Designing a nanobody against a phage gp6-like head-tail connector protein

The site on this Bacillota phage gp6-like head-tail connector protein poses a mixed chemical problem. An acid-rich loop carrying a tryptophan lies between helices bearing lysine and arginine, so a binder has to accommodate both charges as well as hydrophobic surface. All structures and binding outcomes here are computed, and none has been measured.

Target sequence: MALPEGLLDDVKNYVDMTWEDPESEKKLSGIIARGMAYINRIAGSEQDFTEEAKPRELLFDYVRYVRAGALDEYVKNYLPELLALQIDRKVERYADQQTPAE

Starting nanobody: EVQLVESGGGLVQAGGSLRLSCAASGRTDSIYQMGWFRQAPGKERTFVARISWDDGSTYYADSVKGRFTISRDNAKNTVYLQMNSLKPEDTAIYYCAAQVLESDGTLTDYWGQGTQVTVSS

Structure prediction before any mutation:
Amino acid sequence: MALPEGLLDDVKNYVDMTWEDPESEKKLSGIIARGMAYINRIAGSEQDFTEEAKPRELLFDYVRYVRAGALDEYVKNYLPELLALQIDRKVERYADQQTPAE
Amino acid sequence: EVQLVESGGGLVQAGGSLRLSCAASGRTDSIYQMGWFRQAPGKERTFVARISWDDGSTYYADSVKGRFTISRDNAKNTVYLQMNSLKPEDTAIYYCAAQVLESDGTLTDYWGQGTQVTVSS
């Protein structure tokens, strides 16, 4: 529903959206929300898209590809990185479950 | 690339009207939106109005809302700014601008040379 604080502005800068334009911002917010949902679903957990890390990188490129009408190309080109993220998160969950509480 | 040519500027008395035109040429099939900005003497360029190329929706700066109307000619790649009830504070160079949606999903801005509008009291 609401985007993380500052994320919309960061994506606007990423795609060079420089004009005051509420309609364009609304459309962009929708794309961002869909991208977050898509990446979270593949990774298996909520990701932090405000930190300069892989989930944010994947989100920003998702937005660019959707705007270019090329979502199928995004999935094709980024599937290896998305699956790597999924694996990394599974490994982290396993490691967290094995954390000694002794 | 896109070239923009403005016309219609001039001198008008307060309360009067002017109509600005901007013709776009070149890569016009990728235009995302077009609009107008203005720059008063000694001030920064500021947004005036824009019109979306896909659905024709419009958006106006508060300072011109209700007095200015942006429109486009569907048969030509031309945008218009109808300026009514002009005030001396509307005096500025008016710039036509266009945003092109690039194949990588980013926007590129193009600017016209500007046309002078002077509103005398």
């Amino acid at each position: 529903m609401a985007l993380p604080e500052g994320l919309l502005d960061d994506v606007k800068n990423y795609v060079d959206m420089t004009w005051e334009d509420p309609e364009s911002e609304k459309k962009l917010s929708g794309i961002i929300a869909r991208g977050m949902a898509y990446i979270n679903r593949i990774a298996g957990s909520e990701q932090d898209f405000t930190e300069e890390a892989k989930p944010r990188e994947l989100l920003f490129d998702y937005v660019r590809y959707v705007r270019a009408g090329a979502l199928d190309e995004y999935v094709k080109n980024y599937l290896p990185e998305l699956l790597a993220l999924q694996i990394d998160r599974k490994v982290e969950r396993y490691a967290d479950q094995q954390t000694p509480a002794e | 690339e896109v070239q923009l040519v403005e016309s219609g500027g001039g001198l008008v008395q307060a309360g009067g009207s002017l109509r600005l035109s901007c013709a776009a040429s070149g890569r016009t099939d990728s235009i995302y939106q077009m609009g107008w900005f203005r720059q008063a003497p000694g001030k920064e360029r500021t947004f005036v109005a824009r019109i979306s190329w896909d659905d024709g929706s419009t958006y106006y700066a508060d300072s011109v809302k209700g007095r200015f109307t942006i429109s486009r000619d569907n048969a030509k790649n031309t945008v218009y700014l109808q300026m009514n009830s002009l005030k001396p504070e509307d005096t500025a160079i008016y710039y036509c601008a266009a945003q092109v949606l690039e194949s990588d999903g980013t926007l590129t801005d193009y600017w016209g040379q500007g046309t002078q509008v002077t509103v005398s009291s």

Residues are numbered sequentially along each chain, without an antibody numbering scheme. At the start, the binder's Gln33, Phe37, Arg50, Ala97 and Gln99 surround the target's Trp19. CDR2 faces the target's Glu20 to Lys27, while CDR3 runs along Val15 to Thr18 and reaches Arg64 and Arg67. Each candidate makes one mutation in the running best, initially this starting nanobody.

1. Upon Gln99→Arg in CDR3, the complex is predicted to form far less readily. The glutamine hydrogen-bonds to the target's Thr18 and lies against Trp19, whereas the arginine variant has no reliable placement on the target. A longer, charged side chain may not fit beside the tryptophan.

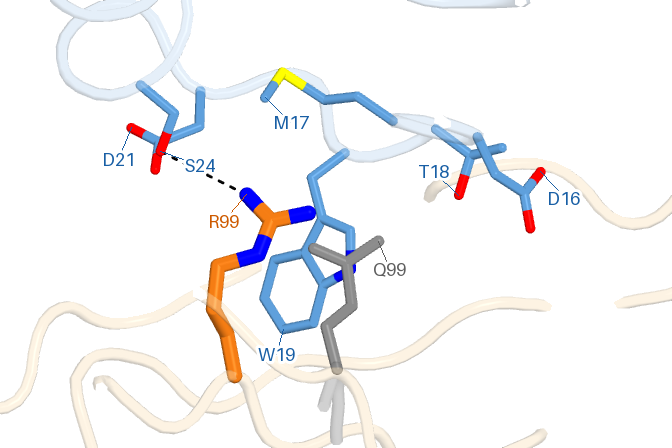
Gln99→Arg near the target's Thr18 and Trp19, with the old side chain gray, the new one orange and target residues blue. In every panel, a dashed line is a polar contact in that particular model; only those that persist from model to model count as bonds in the text.

2. Thr106→Asp in CDR3 is predicted to impair binding severely. Threonine rests against the target's Val15, and with aspartate no dependable binding mode emerges. The likely cost is putting a carboxylate, which prefers water, against a hydrophobic side chain.

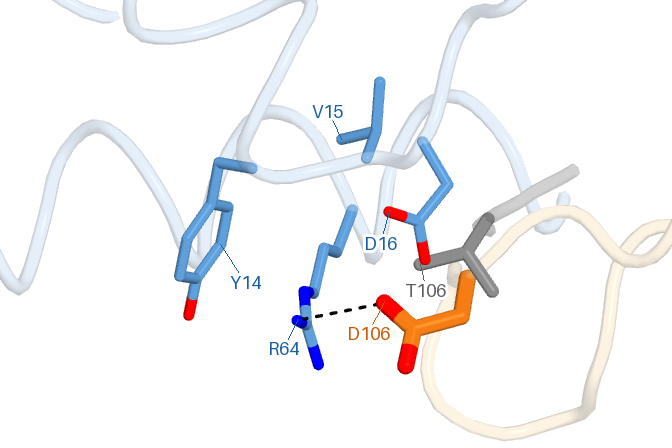
Thr106→Asp beside the target's Val15 and Arg64.

3. Judged against the running best, the Asp109→Glu variant's predicted hold is looser. This CDR3 aspartate hydrogen-bonds to the target's Thr18. Glutamate instead hydrogen-bonds to Trp19 and leans on it, while the binder's Gln33 loses its bond to the target's Asp21. The charge is unchanged, so the extra methylene seems to upset the polar geometry.

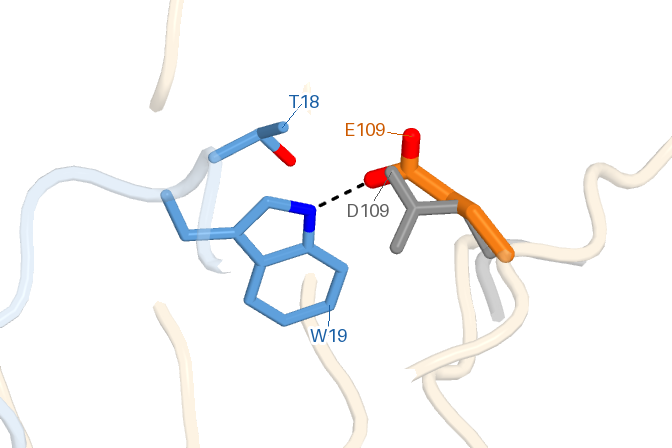
Asp109→Glu with the target's Thr18 and Trp19.

4. With Asp54→Tyr in CDR2, the modelled complex forms much less readily. The aspartate makes a salt bridge with the target's Lys27, and the tyrosine variant cannot be placed with confidence. Lost charge pairing, added bulk or both could be responsible.

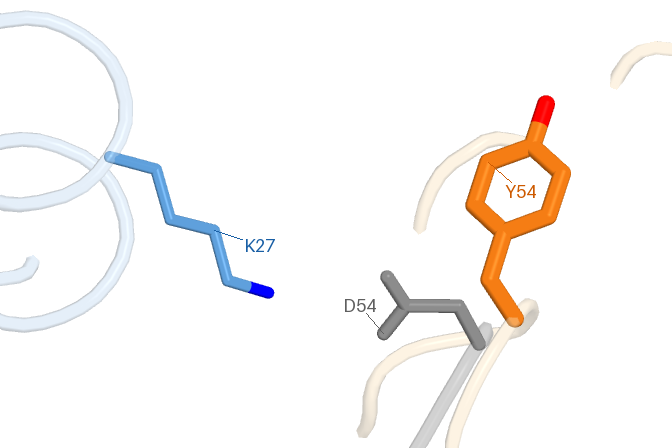
Asp54→Tyr near the target's Lys27.

5. Asp104→Tyr in CDR3 is expected to weaken binding greatly. The original contact is a backbone hydrogen bond to the target's Arg64, which tyrosine could in principle keep, yet the model settles on no convincing complex. The contacts do not explain this, though the ring may be too bulky here.

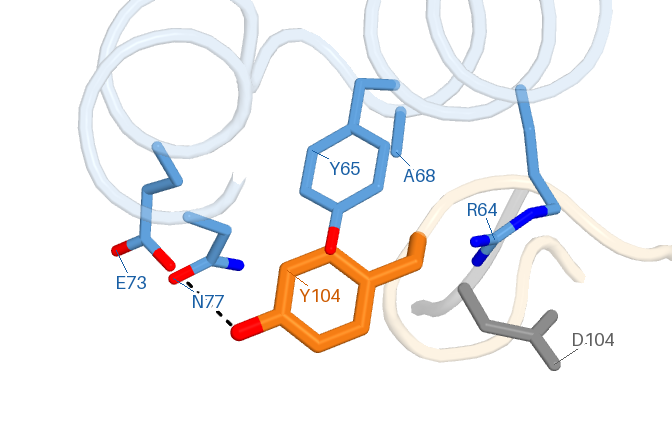
Asp104→Tyr with the target's Arg64, Tyr65 and Ala68.

6. Compared with the running best, the Leu107→Pro variant has a far looser predicted grip. This CDR3 leucine makes a main-chain hydrogen bond with the backbone of the target's Val15 and covers Asp16 and Met17. With proline, the binding mode becomes uncertain. Proline has no amide hydrogen and restricts the backbone, so it plausibly breaks that pairing.

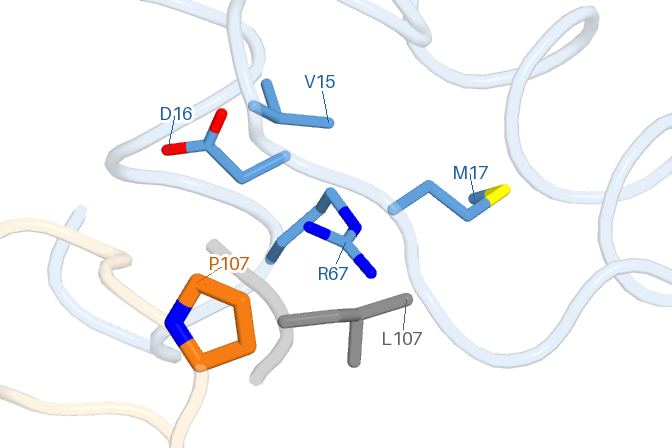
Leu107→Pro alongside the target's Val15, Asp16 and Met17.

7. Upon Asp55→Glu in CDR2, the complex is predicted to form more readily. Aspartate only grazes the target's Lys27, but glutamate reaches it and forms a salt bridge, while the binder's Asp54 gives up its own. The longer arm presumably pairs more comfortably, enough to offset sitting near the target's like-charged Glu23. This candidate becomes the running best.

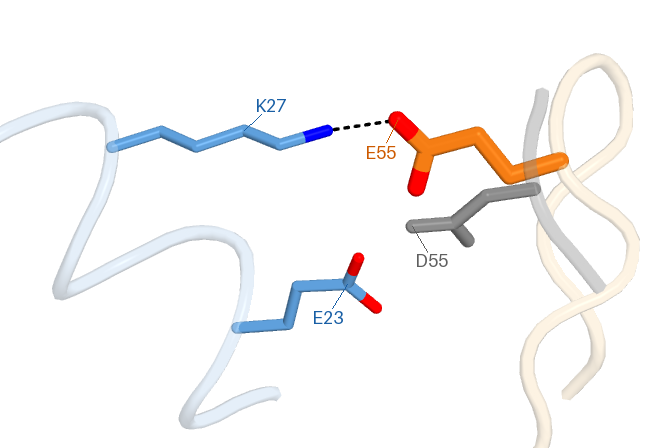
Asp55→Glu with the target's Glu23 and Lys27.

8. Ala98→Leu, at the base of CDR3, is predicted to improve binding. Both side chains merely brush the target's Trp19, and the binder's Leu107 loses its contact with the target's Asp16, so the contacts offer no explanation. Leucine might support the loop from within the nanobody, but that is a guess. It is carried forward with Glu55.

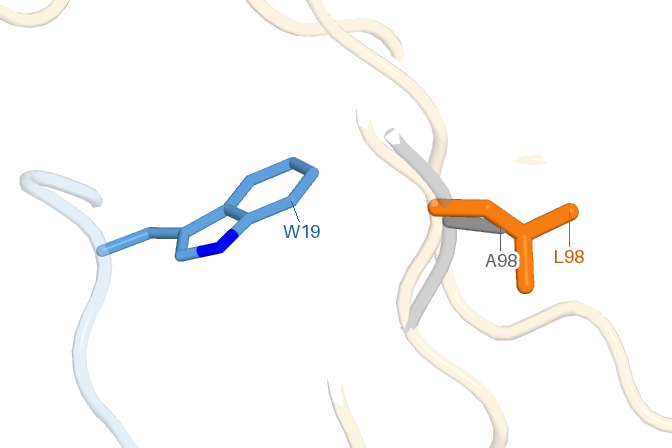
Ala98→Leu near the target's Trp19.

9. Against the running best, the Thr106→Trp variant's computed hold is far looser. Threonine now touches both Val15 and Arg64 of the target, and tryptophan yields no trustworthy arrangement. Taken with the aspartate result, this suggests a snug spot that needs a small, uncharged side chain.

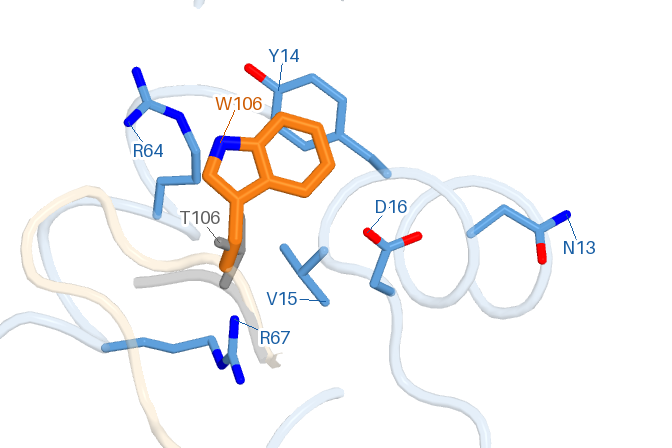
Thr106→Trp with the target's Val15, Arg64 and Arg67.

10. With Leu107→Phe, the modelled complex forms more readily. Phenylalanine keeps the backbone bond to the target's Val15 and the contact with Met17, and also covers Asp16 and Arg67. The binder's Asp109 also comes to lie against the target's Trp19. A broad, flat ring likely fills this surface better than leucine. Phe107 joins Glu55 and Leu98 in the running best.

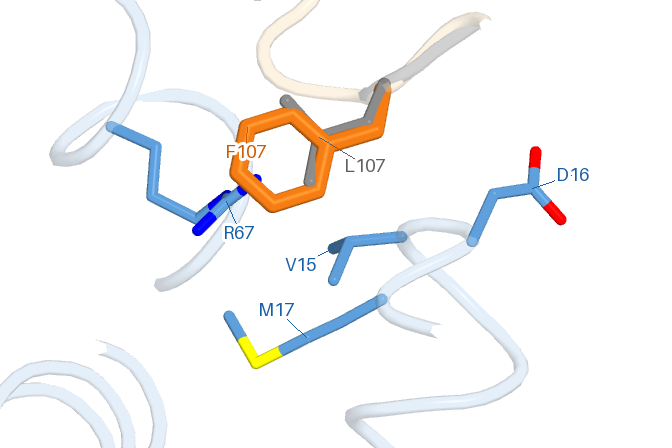
Leu107→Phe against the target's Val15, Asp16, Met17 and Arg67.

11. Gly105→Thr in CDR3 is expected to impair binding badly. Glycine's backbone hydrogen-bonds to the target's Arg67, whereas threonine bonds to Arg64 and presses against Arg64, Tyr65 and Ala68. The nanobody shifts, and its Tyr32 and Gln33 lose hydrogen bonds to the target's Ser24 and Asp21. Making room for a side chain appears to cost contacts across the interface.

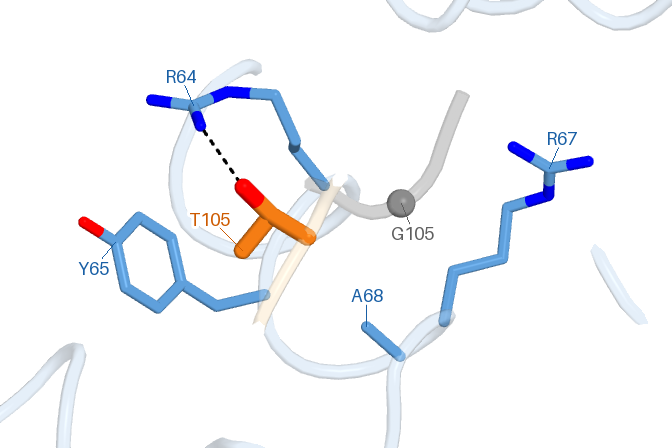
Gly105→Thr among the target's Arg64, Tyr65, Arg67 and Ala68.

12. Judged against the running best, the Asp104→Asn variant's predicted hold is neither firmer nor looser. The backbone bond to the target's Arg64 survives, so the negative charge seems dispensable despite the nearby arginine. The running best keeps aspartate.

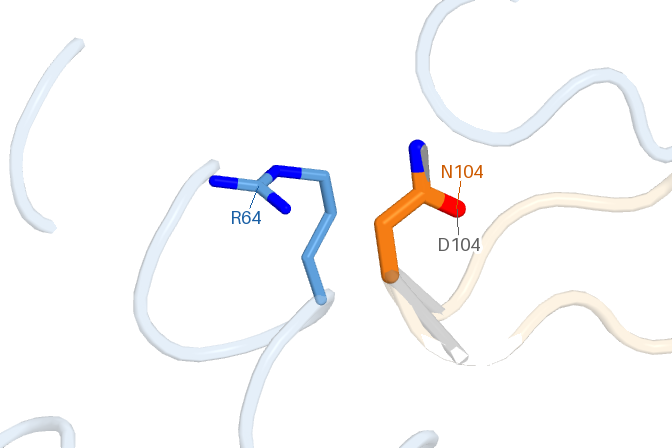
Asp104→Asn beside the target's Arg64.

13. Upon Arg50→Met in CDR2, the complex is predicted to form far less readily. Arginine lies against the target's Trp19 and Asp21 and makes salt bridges with Asp21 and Glu23. Methionine retains only the tryptophan contact, which suggests that this acidic patch needs a positive partner as well as packing.

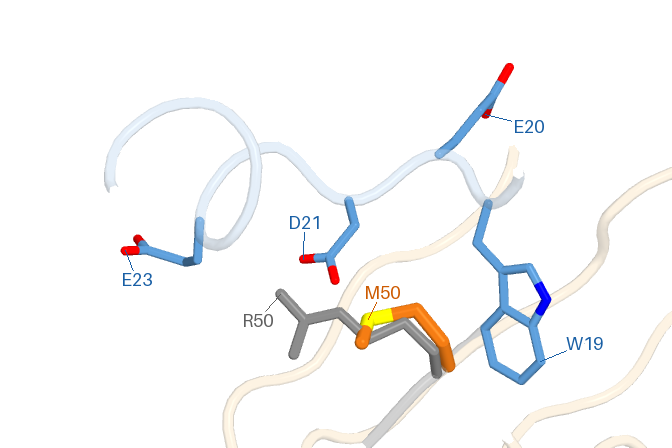
Arg50→Met with the target's Trp19, Asp21 and Glu23.

14. Tyr59→Val in CDR2 is predicted to impair binding. Tyrosine hydrogen-bonds to the target's Glu20 and lies across Glu20 and Pro22. Valine reaches only Pro22, and the binder's Arg50 loses its packing against the target's Asp21. Ring and hydroxyl are lost together here, so this candidate alone cannot say which matters.

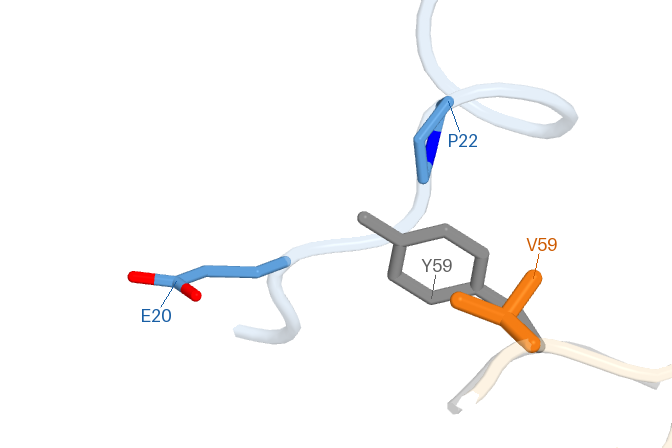
Tyr59→Val near the target's Glu20 and Pro22.

15. Next to the running best, the Gly105→Pro variant has a much looser modelled hold. The backbone bond moves from the target's Arg67 to Arg64, and proline meets Tyr65 and Ala68. The nanobody shifts again, gaining some packing but losing the same Tyr32 and Gln33 hydrogen bonds as with threonine, plus the contact between its framework Phe47 and the target's Glu20. Glycine's small size or backbone freedom seems necessary.

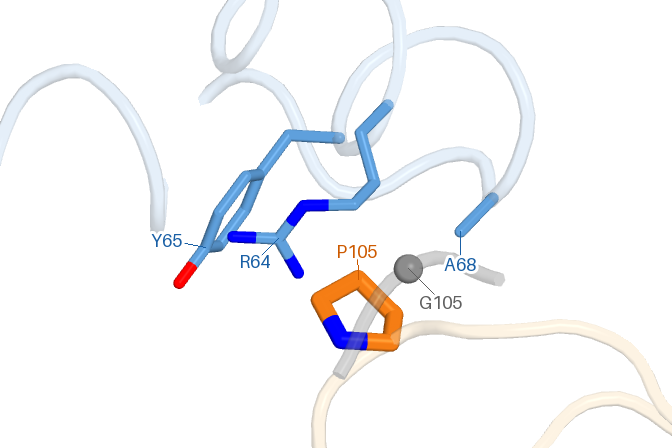
Gly105→Pro with the target's Arg64, Tyr65 and Ala68, the old binder laid onto the new pose.

16. With Tyr59→Phe, the complex is predicted to form about as readily. The hydrogen bond to the target's Glu20 disappears, but the ring still covers Glu20 and Pro22. Set beside the valine result, this points to the ring as the useful part. Tyrosine stays in the running best.

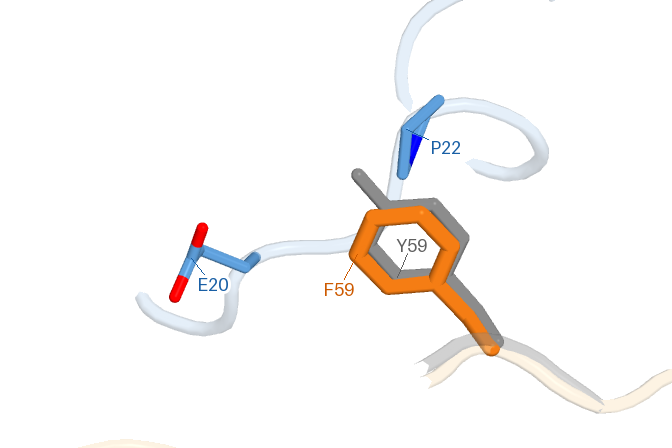
Tyr59→Phe against the target's Glu20 and Pro22.

17. Gly35→Asp in CDR1 is expected to impair binding severely. Glycine makes only glancing contact with the target's Trp19, and the aspartate variant finds no credible binding mode. The absence of a side chain probably leaves room for the indole, which aspartate would crowd with a partly buried charge.

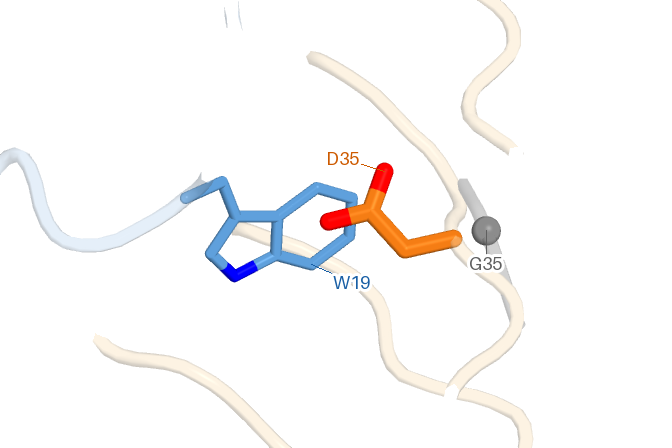
Gly35→Asp near the target's Trp19, with the variant laid onto the earlier design's pose.

18. Judged against the running best, the Phe107→Tyr variant's predicted grip is far looser. Tyrosine keeps phenylalanine's contacts with the target's Val15, Asp16, Met17 and Arg67 and adds a hydrogen bond to Arg67, which the binder's Leu101 now also touches. These contacts do not account for the drop. Burying the hydroxyl may cost more than its new bond repays.

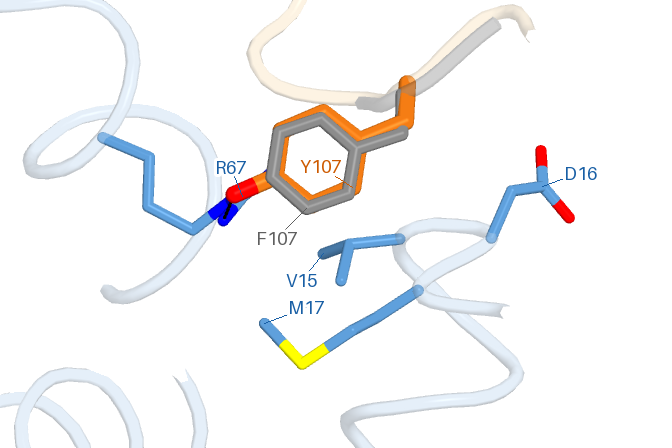
Phe107→Tyr with the target's Val15, Asp16, Met17 and Arg67.

19. Upon Asp104→Gln, the modelled complex forms about as readily. The backbone bond to the target's Arg64 persists, as it does with asparagine. This position seems to accept modest polar side chains, charged or not, though not tyrosine's ring. The running best is unchanged.

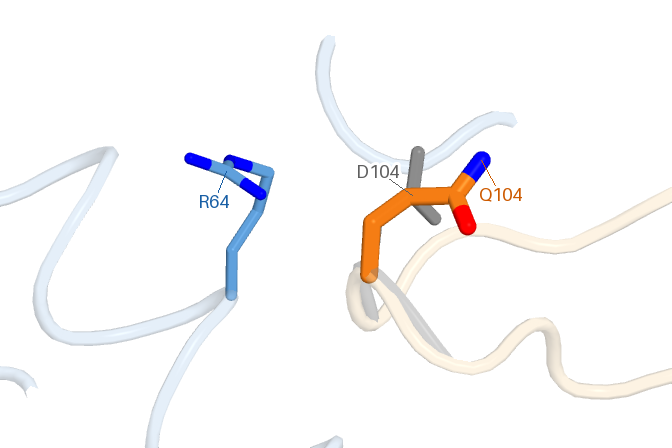
Asp104→Gln beside the target's Arg64.

The best design overall is candidate 10, carrying Asp55→Glu + Ala98→Leu + Leu107→Phe. It is predicted to bind far better than the starting nanobody, with a confidently modelled interface.

Final nanobody: EVQLVESGGGLVQAGGSLRLSCAASGRTDSIYQMGWFRQAPGKERTFVARISWDEGSTYYADSVKGRFTISRDNAKNTVYLQMNSLKPEDTAIYYCALQVLESDGTFTDYWGQGTQVTVSS

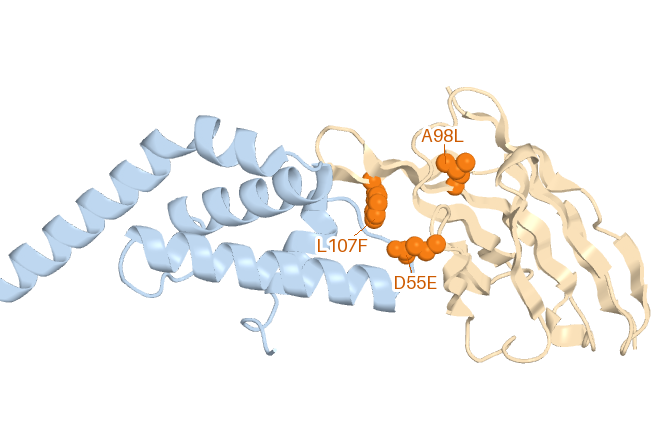
The whole final complex, with the target pale blue, the binder pale orange and the side chains changed from the start as orange spheres.

So what does this target want? Around its Trp19, the predictions favor a close enclosure by the binder's Gln33, Phe37, Arg50, Ala97, Gln99 and Asp109, with Gly35 leaving space. In CDR2 they favor matched charges: Arg50 for the target's Asp21 and Glu23, and the longer acid Glu55 for Lys27. An aromatic ring at binder position 59, with or without a hydroxyl, suits the target's Glu20 and Pro22.

In CDR3 they favor preserving the backbone bonds to the target's Val15, Arg64 and Arg67, using a modest polar residue at binder position 104, glycine at 105, threonine at 106 and phenylalanine at 107. They also favor leucine at 98, for unclear reasons. They disfavor new charges at binder positions 35, 99 and 106, large rings at 54, 104 and 106, a longer acid at 109, threonine or proline at 105, and proline or tyrosine at 107, even where the change adds contacts.